The binder covered a surface made of aromatic and aliphatic side chains, charged groups and exposed backbone, spread over several helices and their adjoining loops. That surface belonged to an ArnR1-like winged helix-turn-helix domain-containing protein from the DPANN group, and the sequence used may be just one domain of it.

Target sequence: MREEERAWILFKLLRHWGGKHTSLDNLPKGQPKNVAKQIKEACKEMIKDGLILSKPTHYGLEISLNPRRKKEIIEIVSKYYDIPFDIF

The binder was an 89-residue minibinder that faced the target with its first two helices.

Starting sequence: MDELLKRLERQVELFEKRVGNSPEKFDINGSGLVFVIEKVLEEYKKDPKKTDKQKKRFKKIIRKAKKIAKKFGKKYEDEFQELIDLVDN

Backbone model:
């Protein structure tokens, strides 16, 4: 489950904004409460690991993909999502 | 376009295997599959050379995902149906 959640998070960030910003609170939108909690926890772990960058704001924690880790991010996402990443 | 549809067919096969009968796995993998289909749909709509054969293939792939989703609830079944309808529009 944790690997699938990591891939899901990274794919969402990569797909929608090409590594641009969103908030941690918006990230799990549309998921049941128990899954949303697991998504937030996995995201916080990836912030600690440096895969995801964070910036505190008045409205919460703003997150984005770490551009220095793109190869590793693509590797994680590719385990679960078979789509050409050159079309992002 | 043919390469994207080939990959999407494989993605639906992987989705079915990963989900099995697990509602928890369906929640994350189902939304992930919707993400993939939405991206392929964006590329499909931009493609000026798309064919009726590719349209039928795309709809058939999404219908397979819809059939799998039926086991887990109407919400995702309806979401995949909306994506099928968008292929036509």
């Amino acid at each position: 489950m944790r690997e699938e959640e990591r891939a899901w998070i990274l794919f969402k960030l990569l797909r929608h904004w090409g590594g641009k910003h969103t908030s941690l609170d918006n990230l799990p939108k549309g998921q049941p409460k128990n899954v949303a909690k697991q998504i937030k926890e996995a995201c916080k772990e990836m912030i600690k690991d440096g895969l995801i960058l964070s910036k505190p704001t008045h409205y919460g924690l703003e997150i984005s993909l770490n551009p220095r880790r793109k190869k590793e991010i693509i590797e994680i996402v590719s385990k679960y999502y078979d789509i050409p990443f050159d079309i992002f | 376009m043919d390469e994207l549809l080939k990959r999407l067919e494989r993605q639906v096969e992987l989705f079915e295997k990963r989900v099995g009968n697990s509602p928890e796995k369906f929640d994350i993998n189902g939304s992930g599959l919707v993400f993939v289909i939405e991206k392929v749909l964006e590329e499909y709509k931009k493609d000026p050379k798309k064919t009726d054969k590719q349209k039928k293939r795309f709809k058939k792939i999404i219908r397979k995902a819809k059939k799998i989703a039926k086991k887990f609830g109407k919400k995702y079944e309806d979401e995949f149906q909306e994506l099928i309808d968008l292929v036509d529009n």

All structures and outcomes here were computed, and none came from a measurement of binding. Each round compared a variant with the parent sequence, meaning the best-ranked binder up to that point. Every swap was in the binder.

Round 1 made the swap Gln11Arg in the first helix, which was predicted to weaken binding. The glutamine had hydrogen-bonded to the backbone of target Tyr80 and Asp82 while resting against target Tyr81. With arginine, the binder could not be placed reliably. A longer, charged side chain probably could not reproduce the fit of an amide, which both donates and accepts hydrogen bonds. Gln11 stayed in the binder.

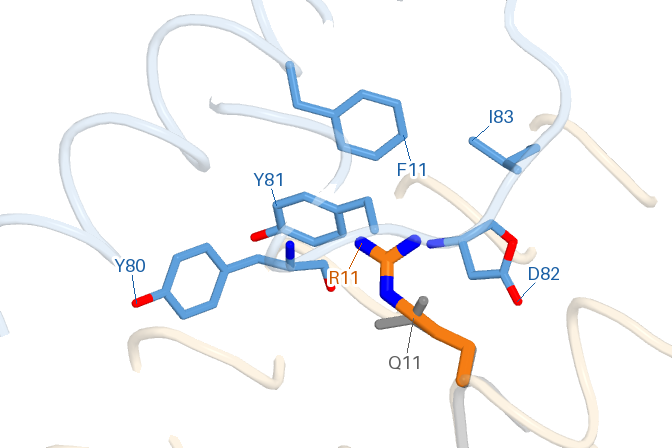
Gln11Arg laid onto the parent's pose, with the old side chain in gray, the new one in orange, and target Phe11, Tyr80, Tyr81, Asp82 and Ile83 in blue. In every panel, a dashed line is a polar contact in that particular model; a bond that most other predictions lack is treated as absent in the text.

In round 2, Asp27Ile in the second helix left predicted binding about the same. The aspartate had lain against target Pro32. Isoleucine kept that contact and reached target Val35, while binder Ile28 picked up target Glu4. The added packing brought no clear benefit, and the swap was not kept.

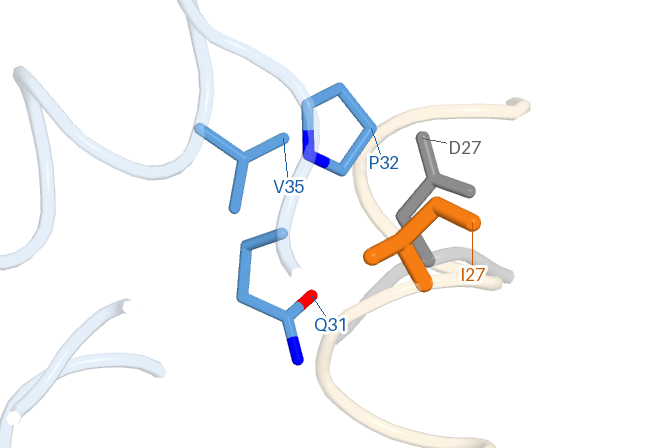
Asp27Ile beside target Gln31, Pro32 and Val35.

Round 3 tried Glu43Met, farther along the second helix, and the predicted effect was neutral. The glutamate had touched target Ile87, whereas methionine found no lasting partner, and binder Lys39 also lost its packing against that isoleucine. These contacts seemed to count for little. The parent sequence was unchanged.

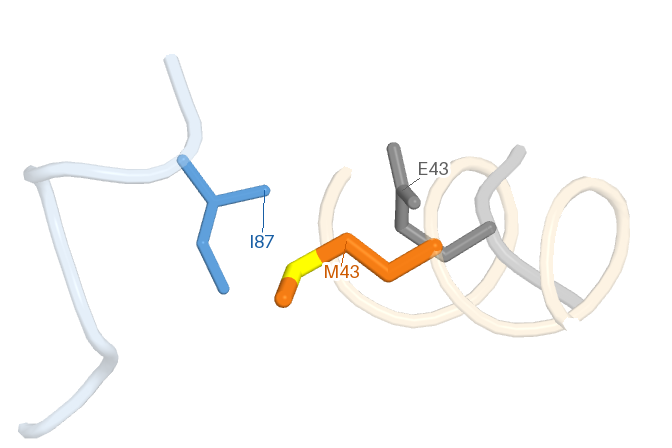
Glu43Met near target Ile87.

Lys39Ile, in round 4, was predicted to strengthen binding. The lysine, on the second helix, had stretched across target Ile83, Ile87 and Phe88 and hydrogen-bonded to the backbone of Ile87. Isoleucine gave up that bond and settled against target Phe11, Ile87 and Phe88, while binder Phe35 lost contact with target Arg15. A compact, uncharged side chain plausibly suited this oily patch better than a positive one, especially with the target's arginine nearby. The variant became the parent sequence.

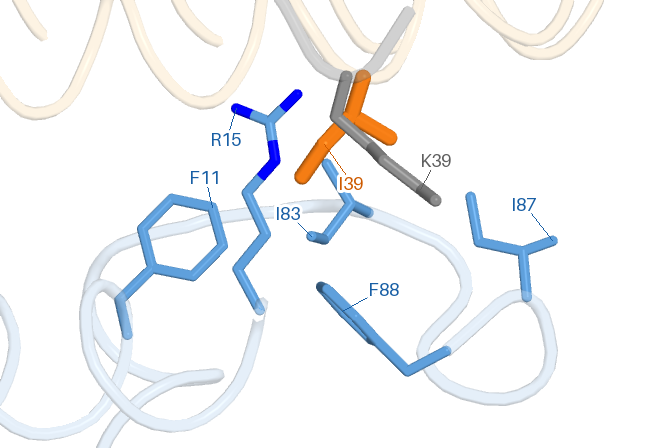
Lys39Ile among target Phe11, Arg15, Ile83, Ile87 and Phe88.

Round 5 introduced Gly32Ala, and the predicted effect was strongly negative. The glycine, in the second helix, had only grazed target Trp8, Phe11 and Tyr81, yet adding a methyl group left no dependable model of the complex. The likely reason was that the helix lay too close to these rings to admit a side chain, so a residue with hardly any contact could still matter greatly. The glycine was retained.

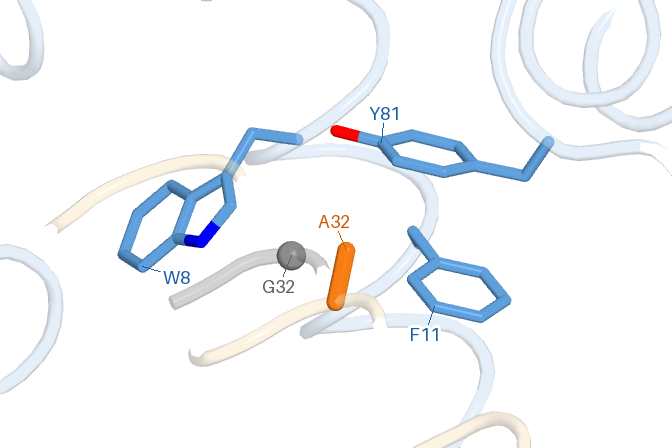
Gly32Ala facing target Trp8, Phe11 and Tyr81.

Round 6 applied Gln11Arg to the parent sequence that now carried Ile39, and it was predicted to weaken binding severely. The glutamine had again been bonded to the backbone of target Tyr80 and Asp82, and the arginine variant again had no trustworthy placement. The improvement on the second helix evidently did not make up for disturbing the first, and the swap was dropped.

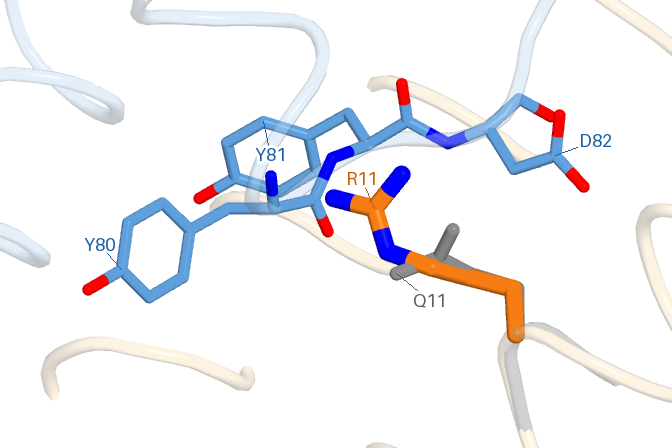
Gln11Arg overlaid on the parent's pose, with target Tyr80, Tyr81 and Asp82.

Round 7 combined Gln11Leu with Glu42Lys, for a large negative predicted effect. In the parent sequence, Gln11 had bonded to the target backbone and Glu42, on the second helix, had formed a salt bridge with target Arg15. How the variant sat on the target was uncertain. Leucine has no side-chain group for hydrogen bonding, and lysine would bring like charges together, so this round alone could not assign the loss to either swap. Neither was carried forward.

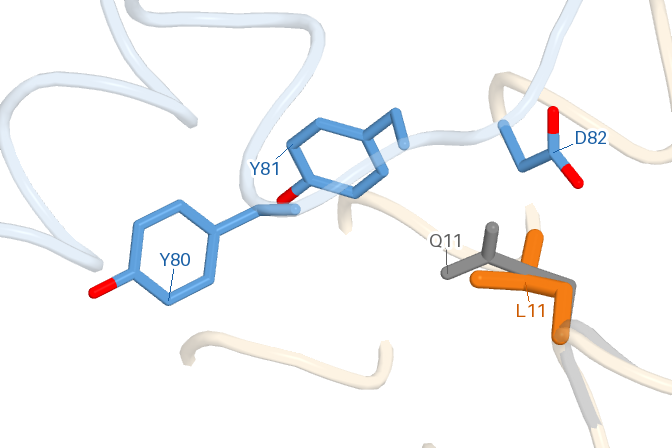
Gln11Leu laid onto the parent's pose, next to target Tyr80, Tyr81 and Asp82.

With Arg7Met in round 8, predicted binding hardly moved. The arginine, on the first helix, had leaned on target Asp82 and formed a salt bridge with it. Methionine touched target Ile83 instead, and binder Gln11 lost its bond to the backbone of target Asp82. New nonpolar contact may have offset the polar losses. The parent sequence kept its arginine.

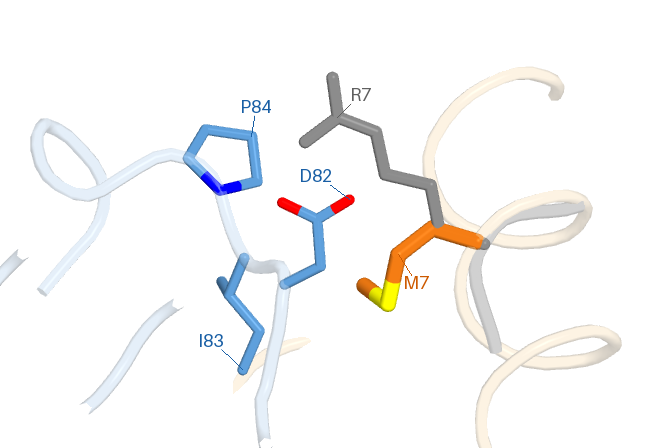
Arg7Met alongside target Asp82, Ile83 and Pro84.

The swap in round 9, Ile39Leu, made no appreciable difference to predicted binding. Both isomers contacted target Phe11 and Phe88, with leucine trading target Ile87 for Arg15. The patch appeared indifferent to where the side chain branched, and isoleucine remained.

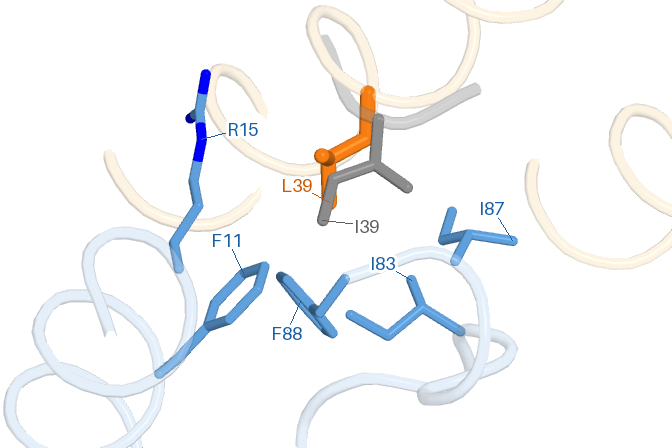
Ile39Leu with target Phe11, Arg15, Ile83, Ile87 and Phe88.

Round 10 brought Phe35Met to the second helix, and the predicted effect was positive. The phenylalanine had sat against target Trp8, Phe11 and Lys12. Methionine held those contacts and added target Arg15, although binder Ser31 lost a hydrogen bond to target Gln31. A flexible nonpolar chain may have followed this surface of rings and long basic side chains more easily than a rigid ring could. Met35 entered the parent sequence.

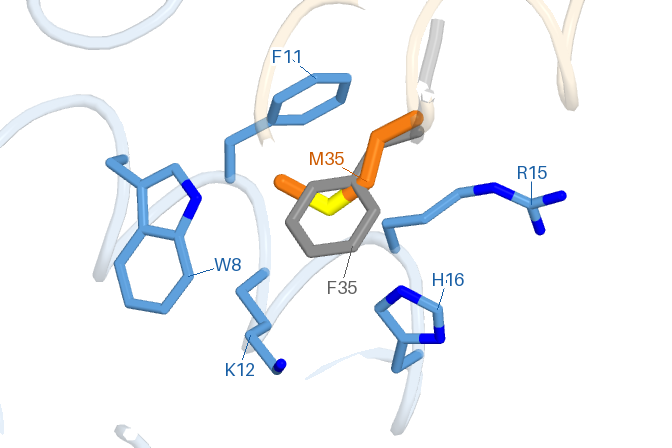
Phe35Met against target Trp8, Phe11, Lys12, Arg15 and His16.

In round 11, Asn29Tyr was predicted neither to strengthen nor to weaken binding. The asparagine, on the second helix, had just brushed target Glu4, while tyrosine packed against both target Glu4 and Tyr80. Binder Gln11 and Ile39 gained contact with target Asp82 and Ile83, respectively. However, binder Arg10 lost its salt bridge to target Asp82, and binder Gln11 its bond to the backbone of target Tyr80. The gains and losses may have cancelled, and the swap was set aside.

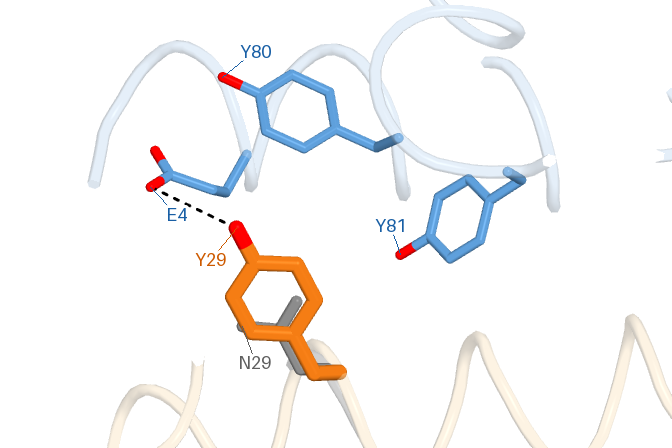
Asn29Tyr near target Glu4, Tyr80 and Tyr81.

Round 12 tested Glu42Lys alone, with a neutral predicted effect. The salt bridge to target Arg15 disappeared and the lysine made no consistent contact, while binder Arg7 gained packing with target Pro84 and binder Glu43 with target Ile87. The bridge thus looked dispensable. This pointed to Gln11Leu as the main trouble in round 7, though the parent sequence had changed since then. The glutamate was left in place.

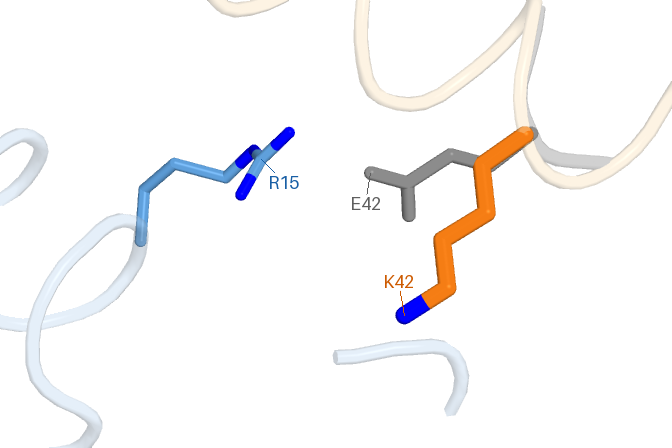
Glu42Lys opposite target Arg15.

Ile39Thr followed in round 13 and left predicted binding roughly level. In this comparison, isoleucine lay against target Phe11 and Arg15, whereas threonine hydrogen-bonded to that arginine. Elsewhere, binder Arg18 lost a bond to the backbone of target Lys79, and binder Lys25 and Ile28 lost touch with target Met1 and Val35, respectively. Since leucine and threonine both matched isoleucine, the gain in round 4 may have owed more to removing lysine than to any exact nonpolar fit. The parent sequence still carried Ile39.

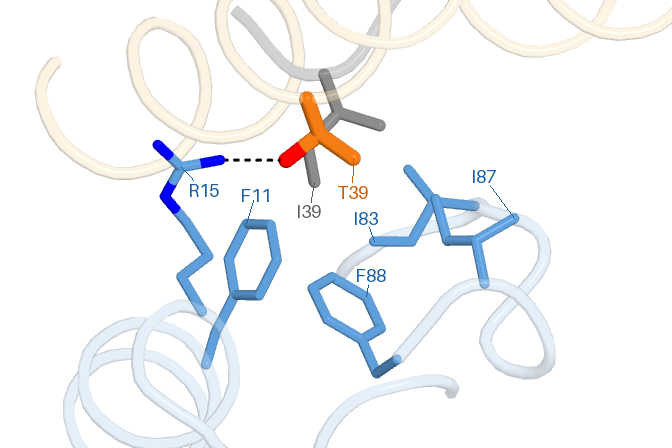
Ile39Thr amid target Phe11, Arg15, Ile83, Ile87 and Phe88.

Round 14 made the swap Arg7His, which was predicted to strengthen binding. Histidine replaced the salt bridge to target Asp82 with a hydrogen bond and lay against both that residue and target Pro84. Binder Lys25 also shifted away from target Met1, touching target Glu4 and pairing with Glu5. A compact polar ring may have suited this loop by combining packing with a bond that methionine could not supply. His7 was carried forward.

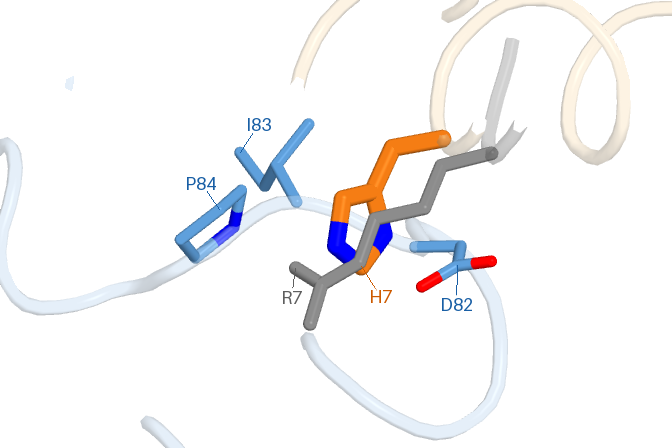
Arg7His beside target Asp82, Ile83 and Pro84.

For Ser31Asn in round 15, the predicted effect was negative. At this second-helix position, serine and asparagine each touched target Trp8 and hydrogen-bonded to it. The only loss was some way off, between binder Glu43 and target Ile87, so the contacts did not explain the result. The swap was rejected.

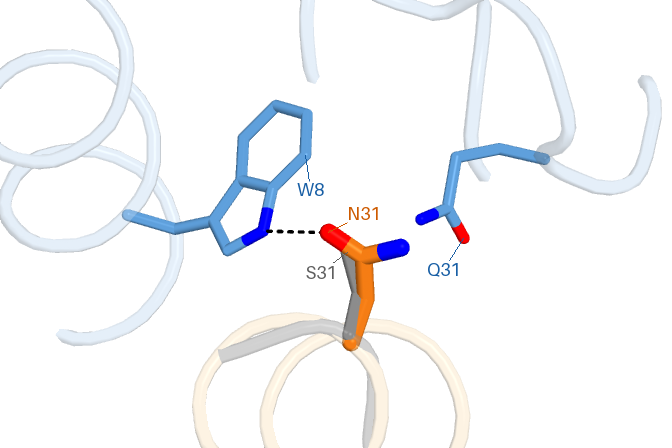
Ser31Asn with target Trp8 and Gln31.

Round 16 placed Arg10His in the first helix, and predicted binding was essentially unchanged. A salt bridge with target Asp82 gave way to a hydrogen bond and packing with the same residue, and binder Glu43 lost contact with target Ile87. Either way of engaging the aspartate seemed adequate from this position, and the arginine stayed.

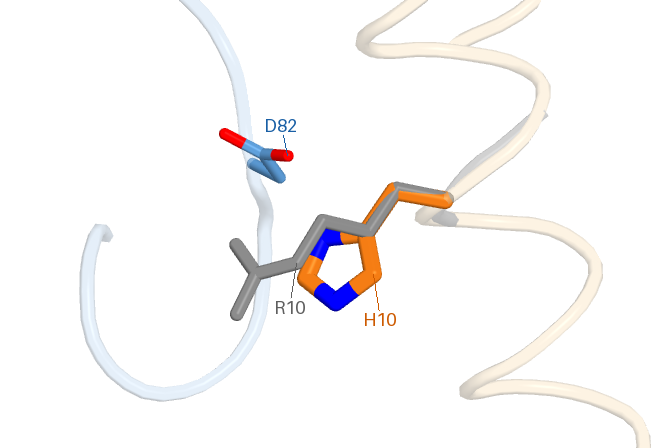
Arg10His next to target Asp82.

Met35Phe, in round 17, was predicted to weaken binding. Methionine had contacted target Trp8, Phe11 and Lys12. The ring kept the latter two, left Trp8 and reached target Arg15 and His16, while binder Lys25 lost its salt bridge to target Glu5. The ranking agreed with round 10, but this time it was phenylalanine that touched Arg15, so that contact could not account for the preference. Overall fit was the likelier reason, and methionine was retained.

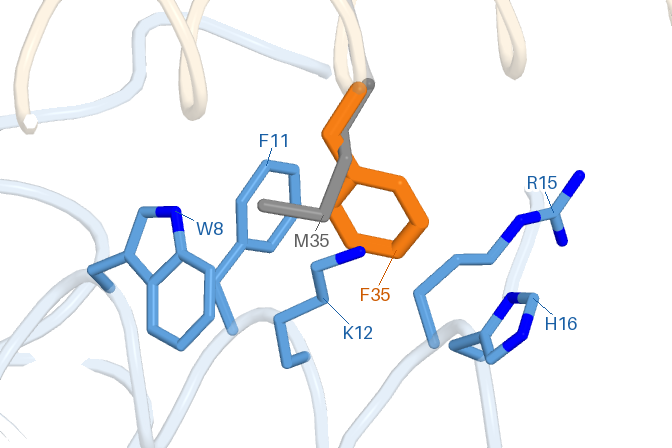
Met35Phe facing target Trp8, Phe11, Lys12, Arg15 and His16.

Round 18 paired Asp27Ala with Ser31Tyr, and together they were predicted to strengthen binding. Alanine kept the aspartate's contacts with target Pro32 and Val35, and its backbone formed a hydrogen bond to target Gln31. Tyrosine gave up the serine's bond to target Trp8 but still lay against that ring, and it both touched and hydrogen-bonded to target Lys12.

The surrounding contacts shifted too. Binder Glu24 met target Val35, and binder Lys25 and Ile28 met target Met1. The same lysine let go of target Glu4 and Glu5, and binder Met35 left target Trp8. This comparison could not credit either swap separately, and both joined the parent sequence.

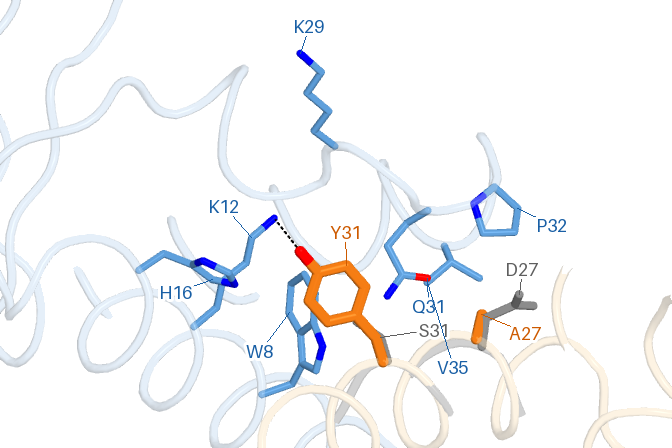
Ser31Tyr and Asp27Ala with target Trp8, Lys12, His16, Lys29, Gln31, Pro32 and Val35.

Round 19 made the swap Ala27Asp, and the predicted effect was sharply negative. Aspartate still touched target Pro32 and Val35, but the backbone bond to target Gln31 was gone. Binder Tyr31 lost its bond to target Lys12, and binder Glu24 and Ile28 parted from target Val35 and Met1, respectively. New packing of binder Tyr31 on target Gln31 and binder Met35 on target Trp8 did not compensate. Alanine therefore mattered when the tyrosine was present, perhaps because a small, uncharged residue let the helix settle against the target loop. Removing the charge with bulky isoleucine had not helped in round 2, when the binder still had Ser31. The alanine was kept.

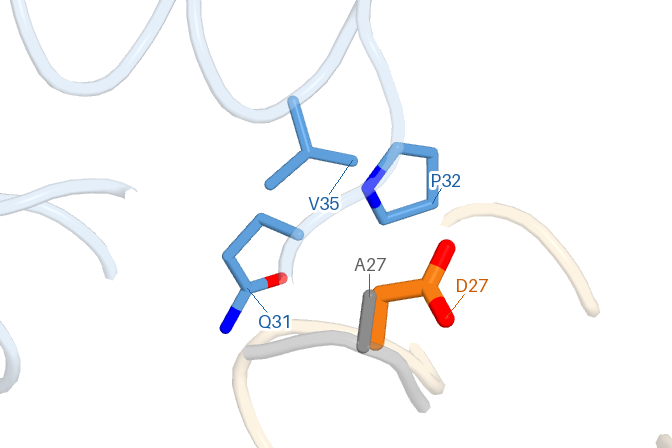
Ala27Asp beside target Gln31, Pro32 and Val35.

The best design overall was the one from round 18, carrying Arg7His, Asp27Ala, Ser31Tyr, Phe35Met and Lys39Ile. Its predicted binding was far better than that of the starting sequence, and its interface was modelled with confidence.

Final sequence: MDELLKHLERQVELFEKRVGNSPEKFAINGYGLVMVIEIVLEEYKKDPKKTDKQKKRFKKIIRKAKKIAKKFGKKYEDEFQELIDLVDN

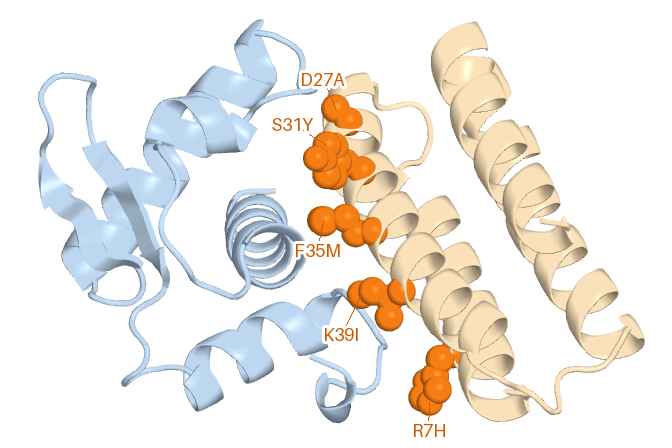
The whole final complex, with the target in pale blue, the binder in pale orange, and side chains that differ from the start as orange spheres.

On the binder's first helix, the predictions favored glutamine at position 11, where its amide bonded to the backbone of target Tyr80 and Asp82. They preferred histidine at position 7, against target Asp82, and accepted either arginine or histidine at position 10. On the second helix, they favored glycine at position 32, facing the target's aromatic rings, flexible methionine at 35, and an uncharged residue at 39, where isoleucine, leucine and threonine fared alike. They also favored alanine at 27 together with tyrosine at 31, although no benefit was established for the tyrosine alone. Binder Ile28 and Val36 supplied further nonpolar packing but were never varied.

The binder residues to avoid, by these predictions, were arginine and probably leucine at 11, even a side chain as small as alanine at 32, asparagine at 31, phenylalanine at 35, lysine at 39, and aspartate at 27 alongside Tyr31. The swaps at positions 29, 42 and 43 mattered little. Overall, the predictions favored close fit and well-placed hydrogen bonds involving backbone groups over added bulk or any single salt bridge tested.